# Ranking substitutions in an antibody Fv against ApaG

The starting design is an antibody Fv modelled against ApaG, a protein from Pseudomonadota. Residues are numbered sequentially along each chain, with HC and LC marking the binder's heavy and light chains.

Target: MTVTNSKIPEIEIVTVTDYVPQQSDPKNKRFVFYYTITIRNHSPIACQLMSRHWVIIDANRKVEEIYGEGVIGEQPVIAPGGEYQYSSGAVLETEIGTMEGRYFMIVSDASTTDEFEIPIPKFTLTVPRVLH

Starting design: VH: QVQLVQSGAEVKKPGASVKVSCKASGYTFTDHIINWVRQAPGQGLEWMGWINPDDDFTDYAQKVQGRVTMTADTSTSTAYMDLRSLRSDDTAVYYCARQINSYSSQAFDVWGQGTTVTVSS VL: DIVMTQTPLSLSVTPGQPASISCKSSQSLEDFLGLKLLYWYLQKPGQPPQLLIYEADKRASGVPDRFSGSGSGTDFTLKISRVEAEDVGIYYCMQSSIHSYTFGQGTKVEIK

This is the structural model for those sequences.
């Protein structure tokens, strides 16, 4: 199938986060979080993840931006109806922060390679609290 | 000299509880996570969980979740592991182990001598 | 849970000969900081375990340089360049992921 329109392929982003107390050091303002991203391709065409952009903001409004090729050293091709899942992490100086960003992807066809971006909806990184 | 000294051997019946102590000396107790690891007779090592004495955060292995409580008493520099509803397959040597004070590694650099717990049917 | 598989499970070595122990994980042990969350312990007969290698390839204090660790991703190796009588015991690899720490089954090393 040849894709010749401006419609962006339907890509779903699901995120799960975990606080990592064993790698954290609250006394020294080190809070480690892992996140797992699931990327689901609901379109009829294969898409390849080429690069990512992250905006990470902590509770002190400190902003970190990350641009990089691929994810975890890969540029996966996600088949129609398929998914790709990976885990990574972030280190904050505060107990709470947010992440959001974009994936830059391509669609391959017989004549051209079209580039597009998929927003990664903002999600929260937080130390779980148990009041006793 | 850094040392972890554990309480003595225990013999228990199925359904009972056991509380093993682990007294630390030679370092700042609140600076290091304490892990608990057990070893059934003739078997390998099995991680049970950890406690951070600084904030009392814990994490438990799924196999013992709901049956174990790990605590720390900073006034005596002693960690405790309380295992409830004992079964015959809980028969093991129980070790406490100090985790190094590093965010880049979770190595266990000092181990207690072990506490034998026997659950006889 | 991440499964850790050691091979061989038992090893008889002539003194002075090399030994090699493999540890394979069901998932990558490299985290987002590039740290290798893989450790080696030796349990000598009648003793608690002792740390040999941390971060896959770093020797703990007091560990002789005949012990070396290597590997990445899911495949890790402990090598003993010349096995000595004091090296007898059971060797365990361990991983330290967020969800649970797990050990390999152990490799018993004996002198022939």
């Amino acid at each position: 199938m040849t894709v010749t329109n401006s419609k962006i392929p339907e890509i779903e982003i699901v995120t799960v986060t975990d606080y990592v107390p064993q790698q954290s050091d609250p006394k020294n303002k080190r809070f480690v979080f892992y996140y797992t991203i699931t990327i689901r391709n609901h379109s009829p065409i294969a898409c390849q993840l080429m690069s990512r952009h992250w905006v990470i903001i902590d509770a002190n409004r400190k902003v970190e931006e990350i641009y990089g090729e691929g994810v975890i050293g890969e540029q996966p091709v996600i088949a129609p109806g398929g998914e790709y899942q990976y885990s990574s992490g972030a280190v904050l100086e505060t107990e709470i922060g947010t992440m959001e960003g974009r994936y830059f992807m391509i669609v391959s066809d017989a004549s051209t390679t079209d580039e597009f971006e998929i927003p990664i909806p903002k999600f929260t990184l937080t130390v779980p609290r148990v009041l006793h | 000299q850094v040392q972890l000294v554990q309480s003595g051997a225990e013999v228990k019946k199925p359904g009972a509880s056991v509380k093993v102590s682990c007294k630390a000396s030679g370092y700042t107790f609140t600076d290091h996570i304490i892990n608990w690891v057990r070893q059934a007779p003739g078997q390998g090592l099995e991680w049970m969980g950890w406690i951070n004495p600084d904030d009392d955060f814990t994490d438990y292995a799924q196999k013992v979740q709901g049956r174990v409580t790990m605590t720390a008493d900073t006034s005596t520099s002693t960690a405790y592991m309380d295992l409830r509803s004992l079964r015959s397959d809980d028969t093991a040597v129980y070790y406490c182990a100090r985790q190094i004070n590093s965010y880049s590694s979770q190595a266990f650099d000092v181990w207690g001598q072990g506490t034998t717990v026997t659950v006889s049917s | 849970d991440i499964v850790m598989t050691q091979t061989p499970l038992s090893l008889s070595v002539t003194p002075g000969q090399p030994a090699s122990i493999s540890c394979k994980s069901s998932q990558s042990l490299e985290d987002f900081l590039g740290l290798k969350l893989l450790y080696w312990y030796l349990q000598k007969p009648g003793q608690p375990p002792q740390l040999l290698i941390y971060e896959a390839d770093k020797r703990a204090s007091g560990v002789p340089d005949r012990f070396s660790g290597s590997g990445s991703g899911t495949d890790f190796t402990l090598k003993i360049s010349r096995v000595e009588a004091e090296d007898v015991g059971i060797y365990y690899c361990m991983q330290s992921s967020i969800h649970s720490y797990t050990f390999g089954q152990g490799t018993k090393v004996e002198i022939k």

HC Trp50 rests on target Pro21, while HC Ile33 and HC Gln106 meet target Gln22 in the same short helix. HC Asp31 and HC Asp54 form salt bridges with Lys27 in a target loop. LC Phe32 lies on a strand surface made of target Val32, Tyr34 and Ser88 through Val91, and LC Ile98 touches target Asp18, Val20 and Tyr34.

All structures and binding effects here are computed, and none is measured.

## Round 1: HC p.Asp31Glu

HC p.Asp31Glu is predicted to weaken binding relative to the starting design, which remains the current lead. The CDR-H1 aspartate pairs with target Lys27, whereas the glutamate variant cannot be placed reliably. Since the charge is unchanged, the salt bridge may depend on the shorter side chain's reach.

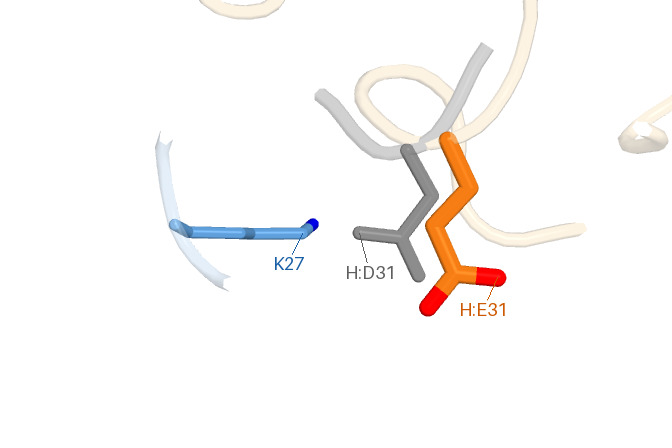
HC p.Asp31Glu beside target Lys27, with the old side chain gray, the new one orange and target residues blue. Dashes in these pictures mark polar contacts in a single prediction; the text follows the consensus of the predictions, so the two can differ.

## Round 2: LC p.Leu37Met

Predicted binding also weakens with LC p.Leu37Met, so leucine stays. This CDR-L1 residue only grazes target Gln23 and Tyr34, and the methionine variant's pose is uncertain. Such slight contacts do not explain the loss.

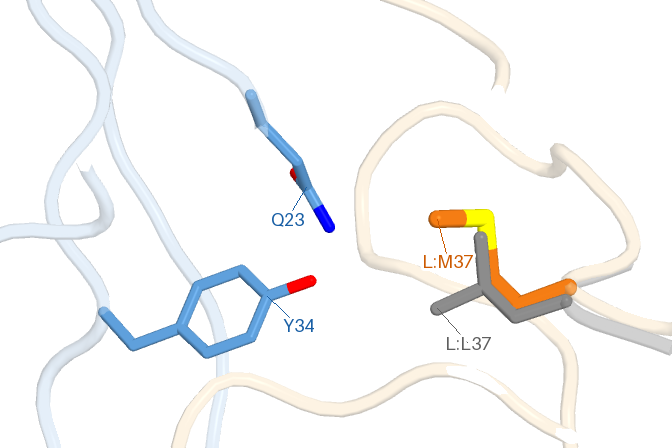
LC p.Leu37Met near target Gln23 and Tyr34.

## Round 3: LC p.Ile98Pro

LC p.Ile98Pro is predicted to strengthen binding and enters the current lead. Proline keeps isoleucine's contacts with target Val20 and Tyr34 but gives up Asp18, while HC Phe57 gains contact with target Pro21. Because its ring restricts the backbone, proline may steady CDR-L3 while still offering a nonpolar surface.

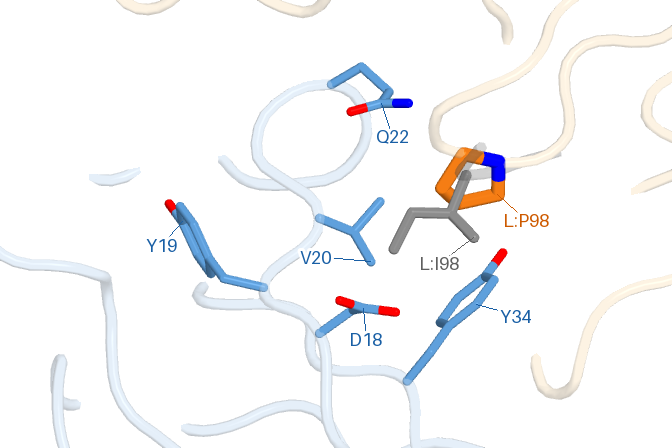
LC p.Ile98Pro with target Asp18, Val20 and Tyr34.

## Round 4: HC p.Tyr103Thr

Modelled binding strengthens with HC p.Tyr103Thr, which is carried forward. In the current lead, this CDR-H3 tyrosine lies against target Gln23 and Arg30; threonine reaches only Gln23. The lost contact does not explain the gain, though a small polar side chain may fit this polar edge more easily than a bulky ring.

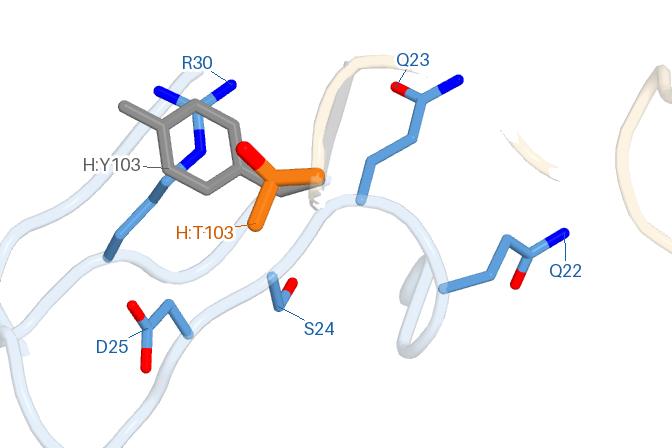
HC p.Tyr103Thr with target Gln23, Asp25 and Arg30.

## Round 5: LC p.Phe32Leu

LC p.Phe32Leu is predicted to weaken binding sharply and is dropped. The CDR-L1 phenylalanine spans target Val32, Tyr34 and Ser88 through Val91, but leucine yields no dependable pose. Target Gly89 has no side chain, probably leaving a flat patch that a ring covers better than a branched group.

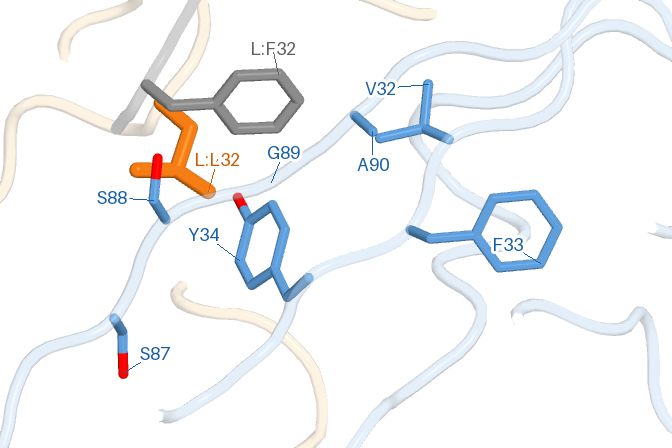
LC p.Phe32Leu laid onto the earlier design's pose, by target Val32, Tyr34 and Gly89.

## Round 6: LC p.Phe32Gln

With LC p.Phe32Gln, computed binding is again far weaker than the current lead's, and phenylalanine is retained. The ring's broad contact with the target strands gives way to an uncertain placement. A flexible amide would likely be costly to bury on this largely nonpolar patch.

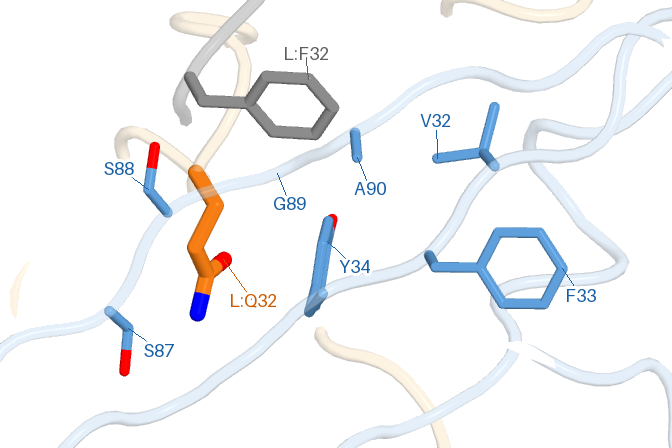
LC p.Phe32Gln with target Val32, Tyr34, Gly89 and Ala90.

## Round 7: LC p.Ser96Phe

LC p.Ser96Phe strengthens predicted binding and joins the current lead. The CDR-L3 serine scarcely reaches target Gln22, whereas phenylalanine sits against both Val20 and Gln22, plausibly filling unused space. Nearby, LC Pro98 trades target Val20 for Asp18.

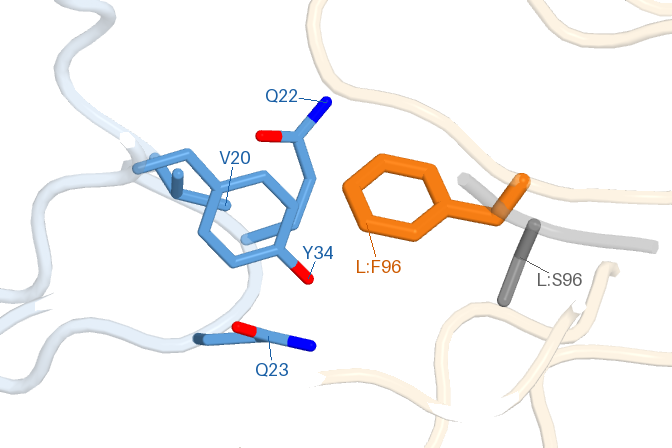
LC p.Ser96Phe among target Val20, Gln22, Gln23 and Tyr34.

## Round 8: HC p.Gln99Ala

Binding is predicted to weaken with HC p.Gln99Ala, which is set aside. The CDR-H3 glutamine leans on target Gln22, while alanine keeps no consistent contact, presumably being too short. HC Thr103 picks up target Asp25, but LC Asp31 loses its packing against target Tyr34 and LC Pro98 loses target Asp18.

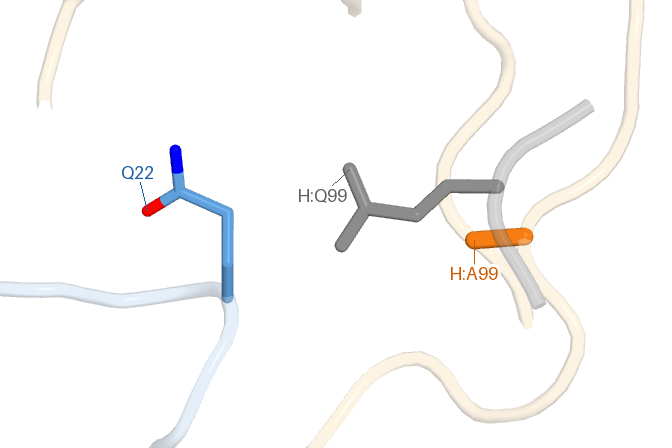
HC p.Gln99Ala next to target Gln22.

## Round 9: LC p.Leu33Tyr

LC p.Leu33Tyr greatly weakens modelled binding, leaving the current lead unchanged. The CDR-L1 leucine only brushes target Gln23, Arg30, Val32 and Val91, and the tyrosine variant has no trustworthy pose. The larger ring might crowd the area beside LC Phe32, although the contacts do not establish this.

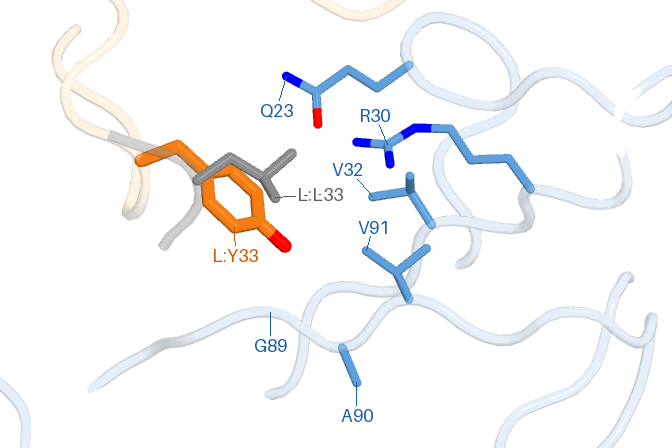
LC p.Leu33Tyr with target Gln23, Arg30, Val32 and Val91.

## Round 10: HC p.Gln106Asn

HC p.Gln106Asn is predicted to weaken binding, so glutamine remains. Both side chains touch target Gln22 from CDR-H3, but only glutamine hydrogen-bonds to its backbone, suggesting that the shorter amide cannot reach. HC Gln99 gains a bond to that backbone, apparently without making up the loss, and LC Asp31 no longer packs against target Tyr34.

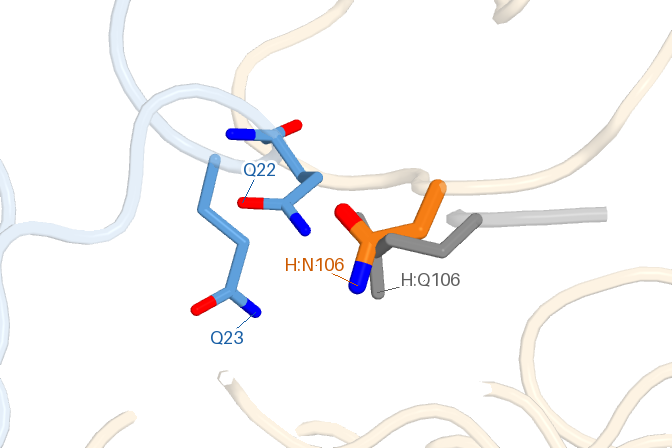
HC p.Gln106Asn beside target Gln22 and Gln23.

## Round 11: LC p.Phe32His

Much weaker binding is predicted for LC p.Phe32His, and it is discarded. Phenylalanine covers the target strands around Gly89, while the histidine variant cannot be positioned with confidence. Histidine is flat but smaller and more polar. Taken with leucine and glutamine, this suggests that the patch needs a side chain that is broad, flat and hydrophobic at once.

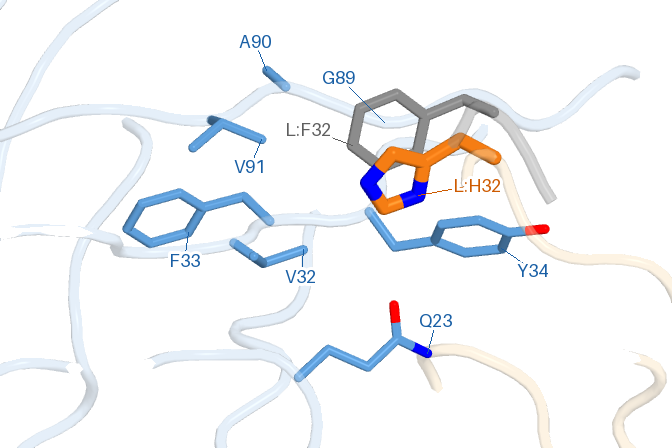
LC p.Phe32His with target Val32, Tyr34, Gly89 and Val91.

## Round 12: HC p.Ile33Tyr

HC p.Ile33Tyr is predicted to strengthen binding and becomes part of the current lead. The CDR-H1 isoleucine contacts only target Gln22. Tyrosine covers target Pro21 as well and hydrogen-bonds to its backbone. Aromatic rings often pack well against proline, so both ring and hydroxyl may contribute.

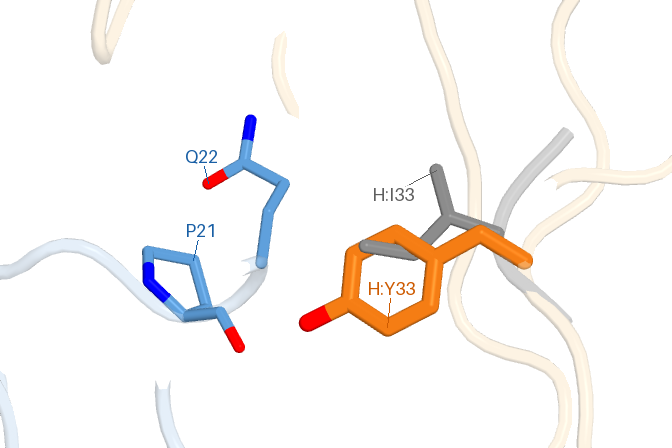
HC p.Ile33Tyr at target Pro21 and Gln22.

## Round 13: LC p.Leu33Gly

Predicted binding weakens steeply with LC p.Leu33Gly, and leucine is kept. It lightly touches target Gln23, Arg30 and Val91, whereas glycine leaves the pose unresolved. With tyrosine also poorly tolerated, a medium-sized hydrophobic residue may be needed to shape the loop carrying LC Phe32.

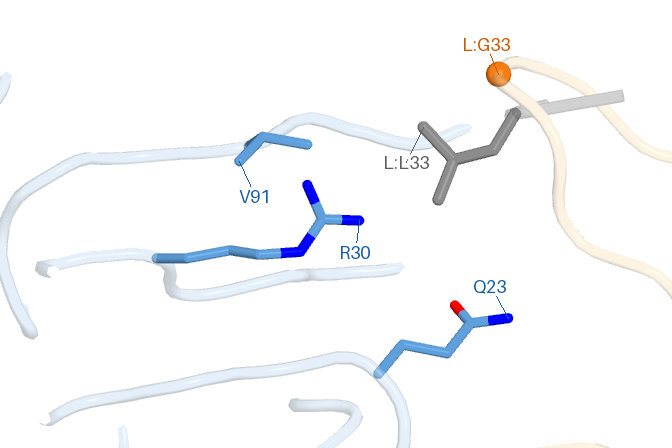
LC p.Leu33Gly laid onto the earlier design's pose, near target Gln23, Arg30 and Val91.

## Round 14: HC p.Tyr33Phe

HC p.Tyr33Phe is expected to weaken binding, so the current lead keeps tyrosine. Phenylalanine still covers target Pro21 and Gln22, and HC Phe57 gains target Val130, but the hydrogen bond to the Pro21 backbone disappears. Only the hydroxyl is removed, which points to that bond as part of tyrosine's advantage.

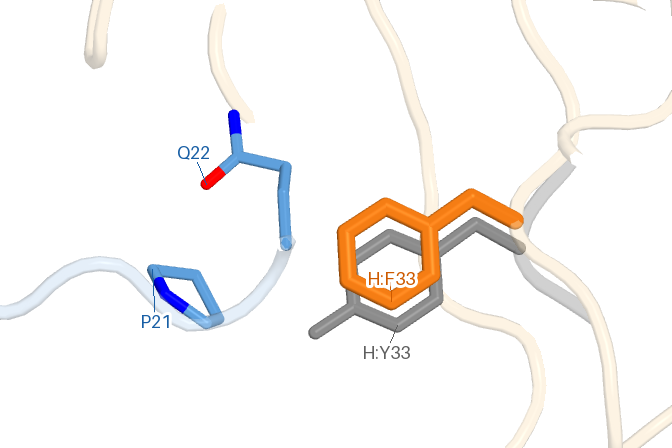
HC p.Tyr33Phe at target Pro21 and Gln22.

## HC p.Ile33Tyr + HC p.Tyr103Thr + LC p.Ser96Phe + LC p.Ile98Pro

The best design overall carries these four substitutions. It is predicted to bind far more strongly than the start, and its interface is modelled with confidence.

Final design: VH: QVQLVQSGAEVKKPGASVKVSCKASGYTFTDHYINWVRQAPGQGLEWMGWINPDDDFTDYAQKVQGRVTMTADTSTSTAYMDLRSLRSDDTAVYYCARQINSTSSQAFDVWGQGTTVTVSS VL: DIVMTQTPLSLSVTPGQPASISCKSSQSLEDFLGLKLLYWYLQKPGQPPQLLIYEADKRASGVPDRFSGSGSGTDFTLKISRVEAEDVGIYYCMQFSPHSYTFGQGTKVEIK

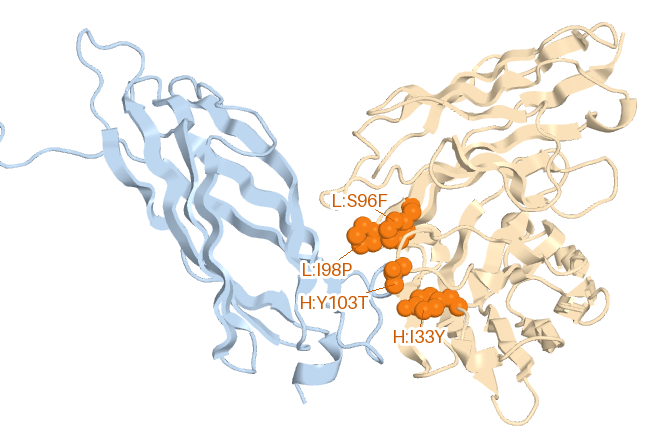
The whole final complex, with the target pale blue, the binder pale orange and side chains that differ from the start as orange spheres.

## What ApaG wants from a binder

The predictions favor a flat hydrophobic ring, LC Phe32, on the target strands around Gly89, with leucine beside it at LC position 33. They also favor enclosing target Pro21 and Gln22: HC Tyr33 and HC Gln106 reach the backbone with hydrogen bonds, while HC Trp50, HC Gln99 and LC Phe96 supply packing.

Around these sites, the preferred residues are a rigid LC Pro98 against target Val20 and Tyr34, and a compact HC Thr103 by target Gln23. The final model also pairs HC Asp54 with target Lys27 and shows hydrogen bonds from LC Asp31 to target Gln23 and Tyr34, LC His99 to target Asp18, and LC Tyr101 to target Gln22, though no round tests these positions.

Above all, the predictions argue against smaller or more polar replacements for LC Phe32 and drastic size changes at LC Leu33. They also disfavor shortening HC Gln99 or HC Gln106, removing the HC Tyr33 hydroxyl, and even the conservative substitutions tried at HC Asp31 and LC Leu37.